User: The target is a thiol:disulfide interchange protein DsbD N-terminal domain-containing protein from Myxococcia.

Target sequence: MKPTLFTIGALIAWSWACQPATAGMTVLKSDDNFKAQAGAEPNDKNPLEGKLVIRLEGSGGWKVSPEAPLVIDLSPPEGLSLAKTKLKNTDKDDPKSGAPSLAVSYTAKAKGRYPVKLKFDVVLCTEKMCQKKRFESEFPLDAG

Starting minibinder sequence: MINLDNYTYSKELLKQLIEFLIEMGLWDKVKAKMKELEKESEWAGFDFYMFLYEIFKEYKKSQ

Modelled complex:
Amino acid sequence: MKPTLFTIGALIAWSWACQPATAGMTVLKSDDNFKAQAGAEPNDKNPLEGKLVIRLEGSGGWKVSPEAPLVIDLSPPEGLSLAKTKLKNTDKDDPKSGAPSLAVSYTAKAKGRYPVKLKFDVVLCTEKMCQKKRFESEFPLDAG
Amino acid sequence: MINLDNYTYSKELLKQLIEFLIEMGLWDKVKAKMKELEKESEWAGFDFYMFLYEIFKEYKKSQ
């Protein structure tokens, strides 16, 4: 009847060690070889502004293809402006990465929750096989 | 049947398709058609190419 102390300690340690997982990232799609996540990084000086960050990663030997086309179409709601509404390979943090991150600046007119619609076209590859995925999702962006 | 939202292809078989199209004198025409389709949407050319890939895959099975 004493597993509780270790469990409580593990929860505390998880909170401290798992900061990136709790940094406001939302899973947009997760399947057996792919995960897409999005999060907001507000500007410290003006929380109505910030960066919308999208992370793409493969698993089980699959990687996001650095050579194939990549398109992410963004549809912000009224009250939220994005610096651009289409992200491509040129928007990757590392063009050669098999697990890229992409970012776009946002500006909100007021404090609120802004559901951003996203449409993805992405290719994942192993050494021998490639897979194209097309899917839609929504990210609830909290600004302010 | 091709699901344009989620499909899988072999890198080796795709290479074989290109080699086949070159041998038949069709590769330049296929590339031109892909480029024409890309005017409509960024992925339209590649989806057309994958349609050809599926036909070629069925052909290879029948050999």
């Amino acid at each position: 009847m004493k597993p509780t102390l270790f469990t409580i300690g593990a929860l505390i340690a998880w909170s401290w060690a798992c900061q990136p997982a709790t940094a406001g990232m939302t899973v947009l799609k997760s399947d057996d070889n792919f995960k897409a996540q999005a999060g907001a990084e507000p500007n410290d000086k003006n929380p109505l502004e910030g960066k919308l960050v999208i992370r793409l990663e493969g698993s089980g030997g699959w990687k996001v293809s650095p050579e194939a086309p990549l398109v992410i179409d963004l549809s912000p709601p009224e009250g939220l402006s994005l610096a651009k509404t289409k992200l491509k390979n040129t928007d990757k943090d590392d063009p050669k990465s098999g697990a890229p991150s992409l970012a776009v600046s946002y500006t909100a007119k007021a404090k609120g929750r802004y559901p951003v619609k996203l449409k993805f076209d992405v290719v994942l590859c192993t050494e021998k096989m490639c897979q194209k995925k097309r899917f839609e999702s929504e990210f609830p962006l909290d600004a302010g | 049947m091709i699901n344009l939202d989620n499909y899988t292809y072999s890198k080796e078989l795709l290479k074989q398709l290109i080699e086949f199209l070159i041998e038949m004198g069709l590769w330049d025409k296929v590339k031109a058609k892909m480029k024409e389709l890309e005017k409509e949407s960024e992925w339209a050319g590649f989806d057309f190419y994958m349609f050809l890939y599926e036909i070629f895959k069925e052909y290879k099975k029948s050999q």

Reply: All structures and effects of edits described here are computed predictions, not measurements.

User: How does the first candidate fare, with S10D/E42P in the binder?

Reply: It ranks lower than the start, which remains the working design. In the binder's third helix, E42 lies against target V71 and K88 and forms a salt bridge with that lysine. Proline keeps only the V71 contact. On the binder's strand, D10 settles against target M129, which serine only grazes, and T8 loses its hydrogen bond to target Q131. The lost polar contacts may explain the drop, but the two edits' effects are not separated.

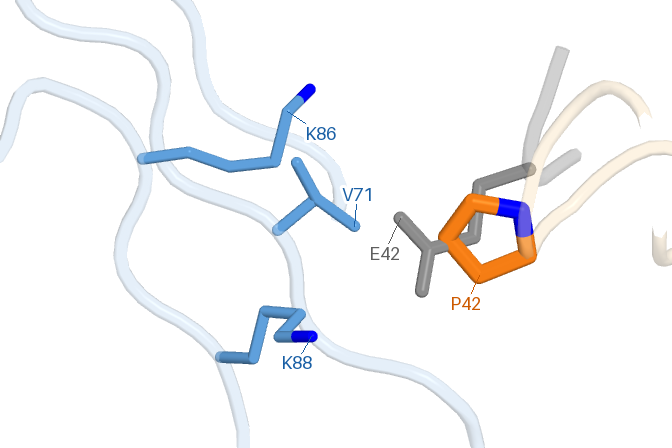
E42P, with the old side chain in gray, the new one in orange, and target V71, K86 and K88 in blue. Throughout, dashed lines are the polar contacts of just the one model drawn; the text counts only contacts that most of the models share.

User: What about E42P/W43M?

Reply: Predicted binding is improved, and this becomes the working design. P42 gives up the salt bridge but touches target V71, K86 and K88. M43 keeps tryptophan's contacts with target P69, D121 and K132 while trading V123 for V71. Binder F46 now reaches target P69, although T8 again loses its hydrogen bond. Flexible methionine may fit this partly nonpolar patch better than a bulky ring does.

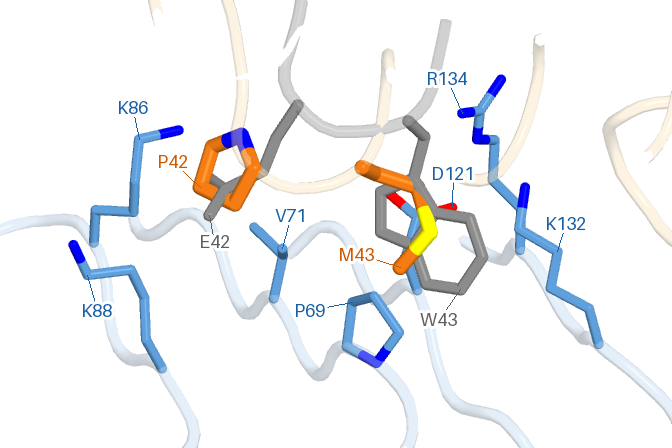
W43M and E42P with target P69, V71, K86, K88, D121, K132 and R134.

User: What does S10D do by itself now?

Reply: Predicted binding is essentially unchanged, so the edit is not kept. Binder S10 only skims target K128 and M129, whereas aspartate rests against M129, and binder T8 gains contact with target Q131. This hints that E42P causes the first candidate's drop and W43M drives the second's gain, though the backgrounds differ.

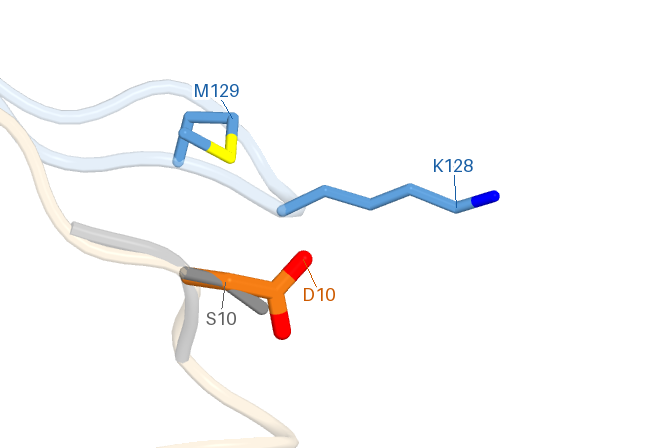
S10D beside target K128 and M129.

User: How does L17F/F51M compare?

Reply: The modelled interaction gets stronger, and both edits join the working design. Binder position 17, in the first helix, and position 51, in the third, have no consistent target contact before or after. The only new contact is between binder T8 and target Q131. Exchanging these hydrophobic side chains might improve the binder's internal packing, but neither edit can be credited alone.

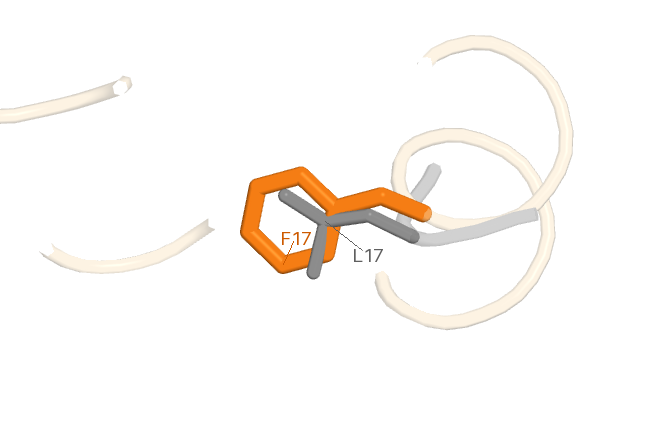
L17F, with no target residue near enough to be drawn.

User: What happens with Y7D/P42Q?

Reply: This candidate ranks far lower and is set aside. In the working design, binder Y7 pairs its backbone with that of target K132 and also lies against the lysine, while P42 touches target V71, K86 and K88. The edited binder cannot be placed reliably on the target, so there are no new contacts to interpret, and either edit could be responsible.

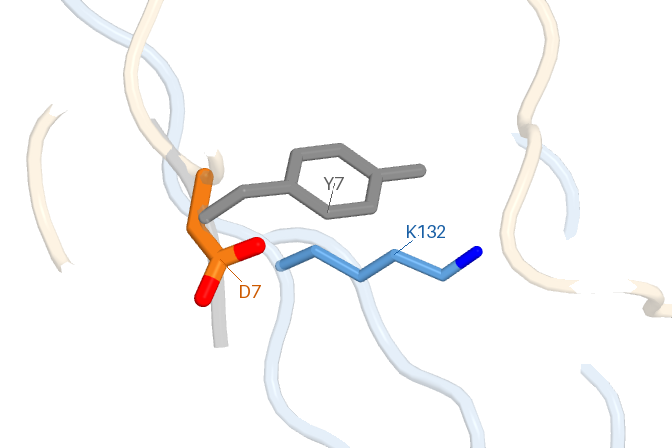
Y7D with target K132.

User: And L4Q/Y9W?

Reply: Predicted binding is greatly reduced, so the working design stands. In the binder's opening loop, L4 makes a backbone hydrogen bond to target K132, whereas Q4 merely brushes target R134. On the strand, W9 retains tyrosine's contacts with target V123 and C130 and spreads onto Q131 and K132.

Between the edits, binder D5 and Y7 lose their packing against target R134 and K132, respectively, and the hydrogen bond to target Q131 passes from binder N6 to T8. Together the edits seem to disturb how this whole segment sits.

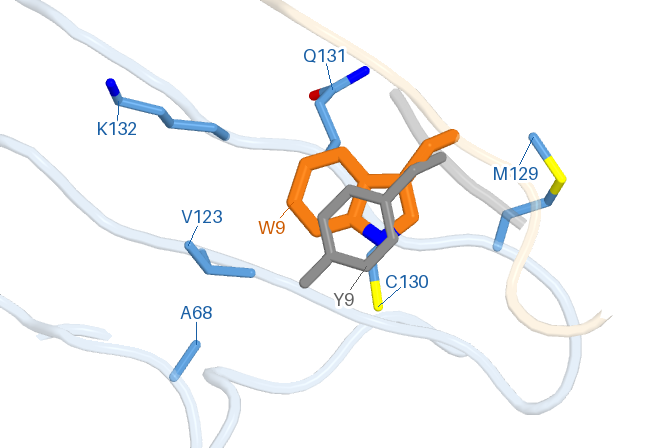
Y9W among target A68, V123, M129, C130, Q131 and K132.

User: What is the effect of Y49L?

Reply: It is predicted to stabilize the complex and is carried forward. Neither tyrosine nor leucine at this position in the binder's third helix makes a lasting target contact, so the interface does not explain the gain. Leucine generally favors helices and may support the fold that presents the contacting residues.

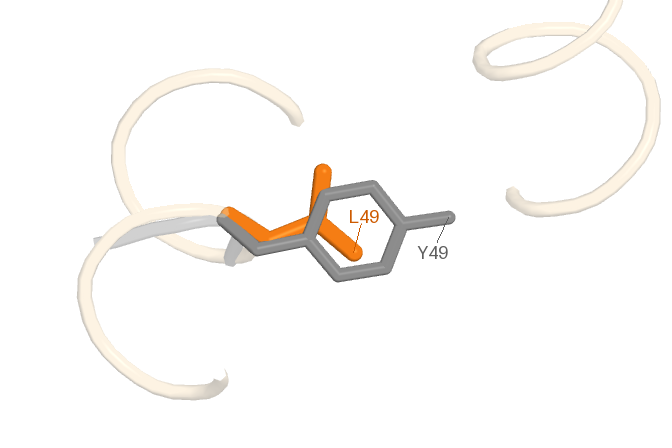
Y49L, with no target residue close enough to show.

User: How does D47Q do?

Reply: The modelled interaction gets weaker, and aspartate stays. From the binder's third helix, D47 forms salt bridges with both K132 and R134 of the target. Neutral glutamine offers only a hydrogen bond to K132. This suggests that the pair of positive side chains is better matched by a negative charge than by polarity alone.

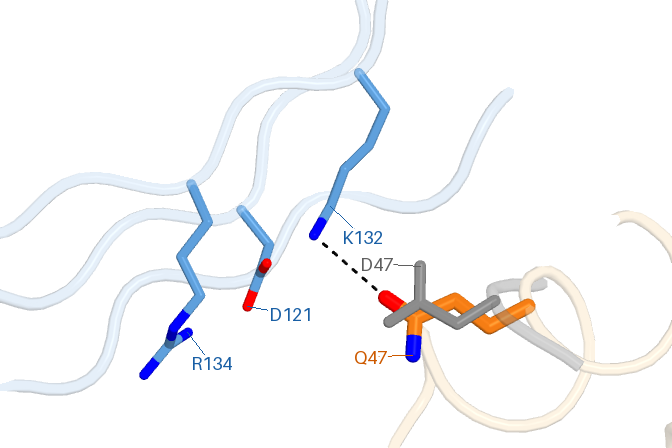
D47Q with target D121, K132 and R134.

User: What comes of Y7W?

Reply: It is predicted to impair binding severely and is dropped. Like tyrosine, binder W7 lies against target K132 and keeps the backbone pairing with it. Binder M43 and F46 even gain contacts with target V71 and V123, respectively. The contacts do not account for the loss. The larger ring may fit less comfortably, or tyrosine's hydroxyl may matter, but being aromatic is apparently not enough here.

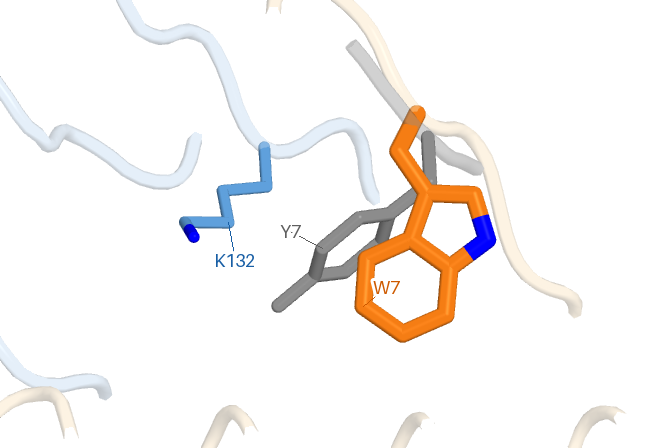
Y7W next to target K132.

User: And Y9W on its own?

Reply: It ranks lower, so the working design keeps Y9. Tryptophan preserves the backbone hydrogen bond to target C130 and the packing against V123 and C130, and adds target Q131 and K132. Meanwhile, binder F46 loses touch with target P69. A larger ring may gain its contacts at the expense of the helix's fit.

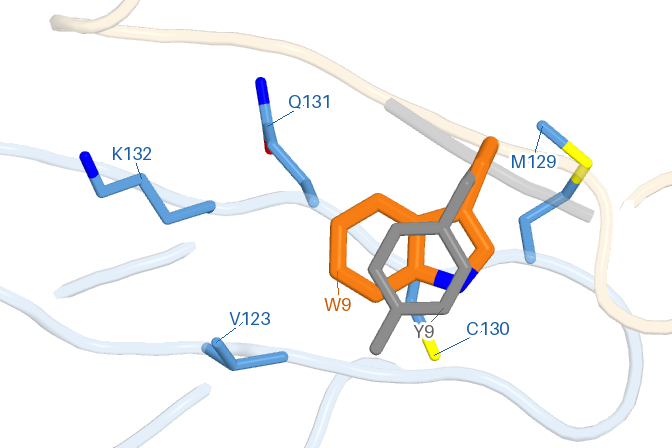
Y9W with target V123, M129, C130, Q131 and K132.

User: Where does P42W/M43L rank?

Reply: Far lower, and neither edit is kept. In the working design, P42 touches target V71 and K88, and tryptophan adds P69. Binder M43 touches target P69, D121 and K132, while leucine exchanges K132 for V71. A bulky ring beside a branched side chain may suit this surface poorly, or the methionine's reach to the lysine may matter. The pair does not distinguish these possibilities.

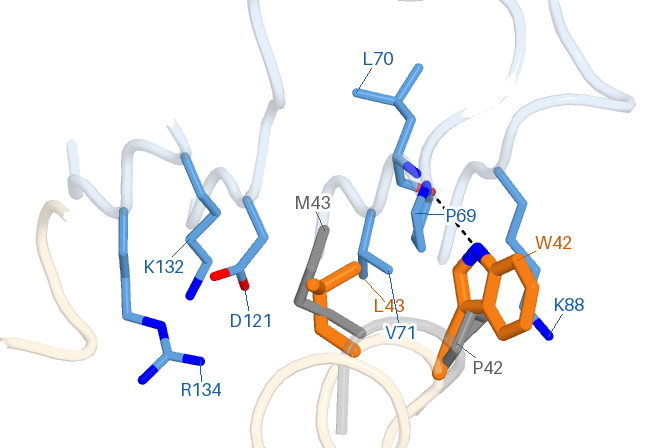
M43L and P42W with target P69, L70, V71, K88, D121, K132 and R134.

User: What does Y7D do alone?

Reply: The modelled interaction gets much weaker, so tyrosine remains. Binder D7 still pairs with the backbone of target K132 but no longer packs against that residue. The binder's loop also lets go, with L4 losing its bond to target K132 and D5 its hold on target R134. New contacts from binder T8 and P42 do not compensate.

Tyrosine's ring can lie along the carbon chain of a lysine, and a short acid seems unable to replace it despite its complementary charge. This edit could be enough to explain the Y7D/P42Q result.

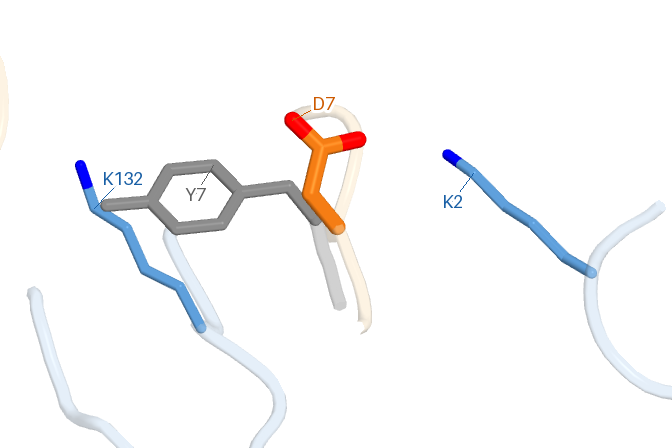
Y7D with target K2 and K132.

User: How about D5T/P42Y?

Reply: Predicted binding is reduced, leaving the working design as it is. Binder T5 keeps the backbone hydrogen bond with target R134 but loses aspartate's packing against it. Y42 adds target P69 and L70 to proline's contacts, and binder M43 picks up target V71. Both candidates with an aromatic residue at binder position 42 touch more of the target there yet rank lower, although each carries a second edit that could be the cause.

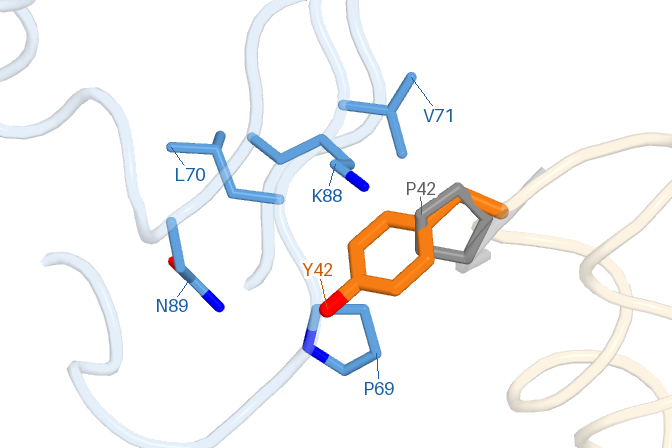
P42Y with target P69, L70, V71, K88 and N89.

User: What does T8V/F46W give?

Reply: It ranks about the same and is not adopted. Binder T8 only grazes target M129, C130 and Q131, whereas valine rests against Q131. In the helix, W46 keeps phenylalanine's contact with target P69 and extends to A68. Both edits seem to be accommodated, but the extra contact brings no clear predicted benefit.

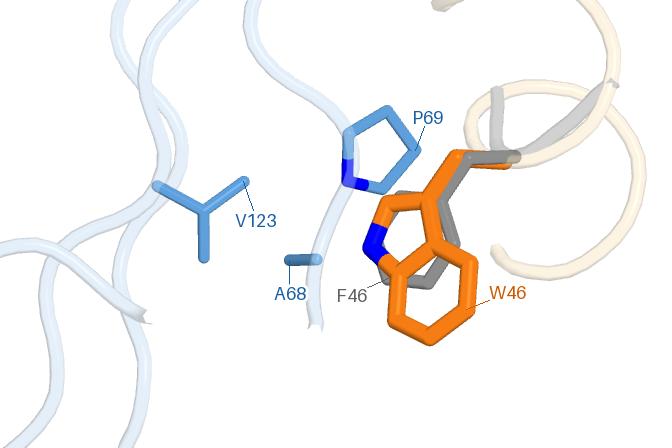
F46W near target A68, P69 and V123.

User: And K29E?

Reply: Predicted binding is about unchanged, and K29 stays. This position in the binder's second helix has no persistent target contact with either side chain, which probably explains why reversing its charge matters so little.

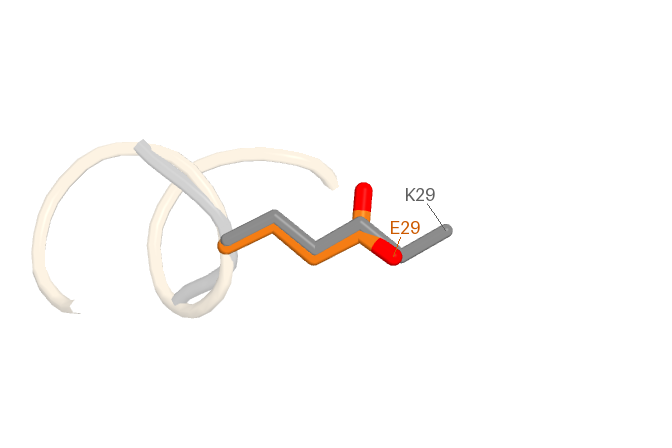
K29E, with no target residue within drawing range.

User: How does T8N fare?

Reply: The modelled interaction holds roughly level, so the edit is left out. Binder N8 lies against target Q131 more closely than threonine does, and binder D5 gains a salt bridge with target R134. Together with the valine candidate, this suggests that the side chain at binder position 8 contributes little and can be polar or nonpolar.

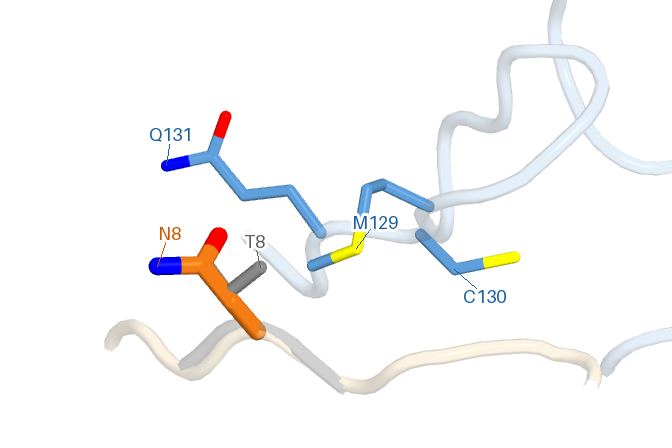
T8N beside target M129, C130 and Q131.

User: What about L4Y/P42V?

Reply: It ranks alongside the working design, which is retained. Binder Y4 makes the same backbone hydrogen bond to target K132 as leucine, a bond that needs no particular side chain. V42 only skims target P69, L70 and V71, giving up proline's firmer contact with V71 and K88. Unless the edits offset each other, close packing at binder position 42 appears dispensable.

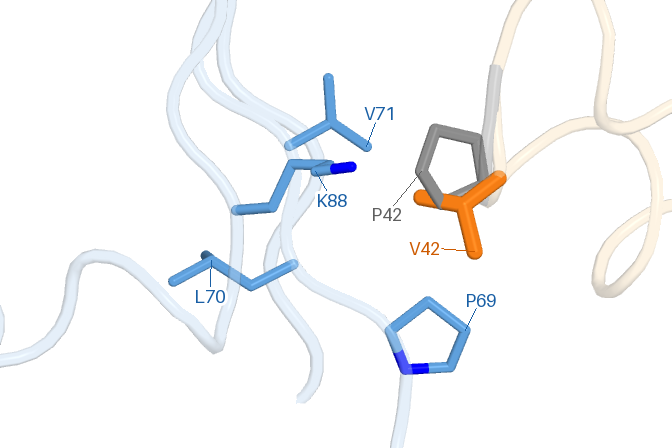
P42V with target P69, L70, V71 and K88.

User: What is predicted for M43E/F46E?

Reply: The pair is predicted to destabilize the complex markedly and is discarded. Binder E43 loses methionine's contacts with target P69 and K132 and sits near the negative charges of target D73 and D121. E46 still touches target P69 and gains a salt bridge with K132, but it too lies near target D121, as binder D47 now does. Binder L4 also loses its bond to target K132, and Y9 its contact with target V123. Charge repulsion and lost hydrophobic packing probably outweigh the added attraction.

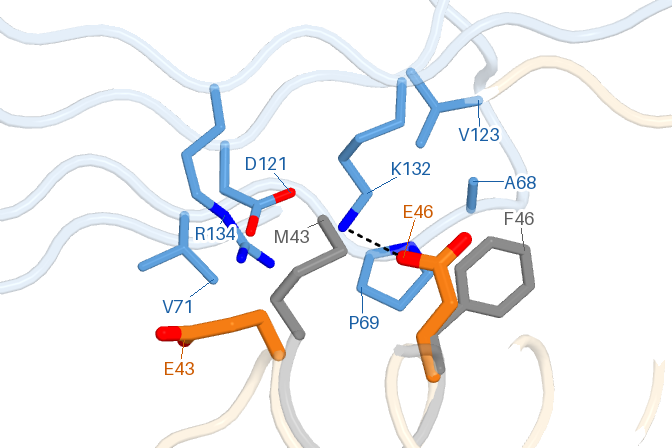
M43E and F46E with target A68, P69, V71, D121, V123, K132 and R134.

User: And Y7Q/Y9M?

Reply: Predicted binding is sharply reduced, so both tyrosines stay. The new residues keep their backbone pairing with target K132 and C130, but Q7 loses the packing against K132, and M9 no longer reaches target V123. Nearby hydrogen bonds rearrange: binder L4 and D5 lose theirs, N6 switches from target Q131 to the K132 backbone, and binder T8 bonds to Q131. Backbone pairing seems insufficient without suitable side chains, though the share due to Y9M is unknown.

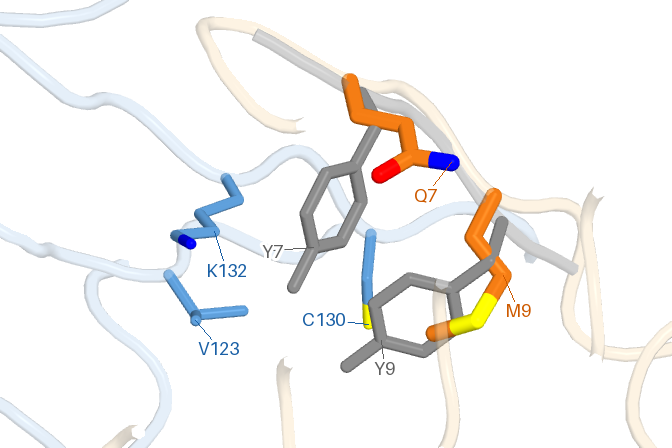
Y9M and Y7Q with target V123, C130 and K132.

User: Which design is best overall?

Reply: The working design carrying L17F/E42P/W43M/Y49L/F51M, which ranks far higher than the start and has a confidently predicted interface.

Final sequence: MINLDNYTYSKELLKQFIEFLIEMGLWDKVKAKMKELEKESPMAGFDFLMMLYEIFKEYKKSQ

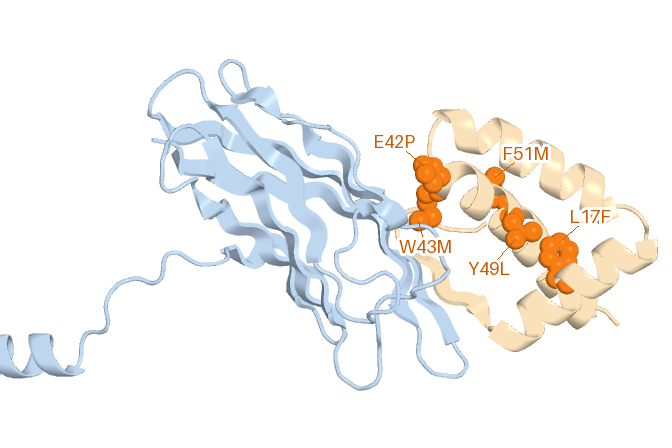
The whole final complex, with the target in pale blue, the binder in pale orange and the side chains that differ from the start as orange spheres.

User: What does this target want from a binder?

Reply: The predictions favor a binder segment that runs along target K128 to R134, held by backbone hydrogen bonds from binder positions 4, 5, 7, 9 and 11. Tyrosine is preferred at 7, against target K132, and at 9, against target V123 and C130. Binder N6 bonds to target Q131, and K11 lies against the target's C125 to C130 turn, though neither is varied here.

On the binder's third helix, they favor flexible, hydrophobic methionine at 43 and an aromatic residue at 46 over target P69, with an acid at 47 to meet target K132 and R134. Compact proline or valine is accommodated at 42. Away from the interface, L49 and the F17 and M51 pair are favored, perhaps through the binder's fold, while positions 8, 10 and 29 tolerate the edits tried.

The predictions argue against tryptophan at binder position 7 or 9, aspartate at 7, removing the charge at 47, and placing acids at both 43 and 46 near target D121. Large aromatics at 42 are also suspect, though never isolated. Overall, matching shape and local charge does more for predicted binding than touching additional target residues.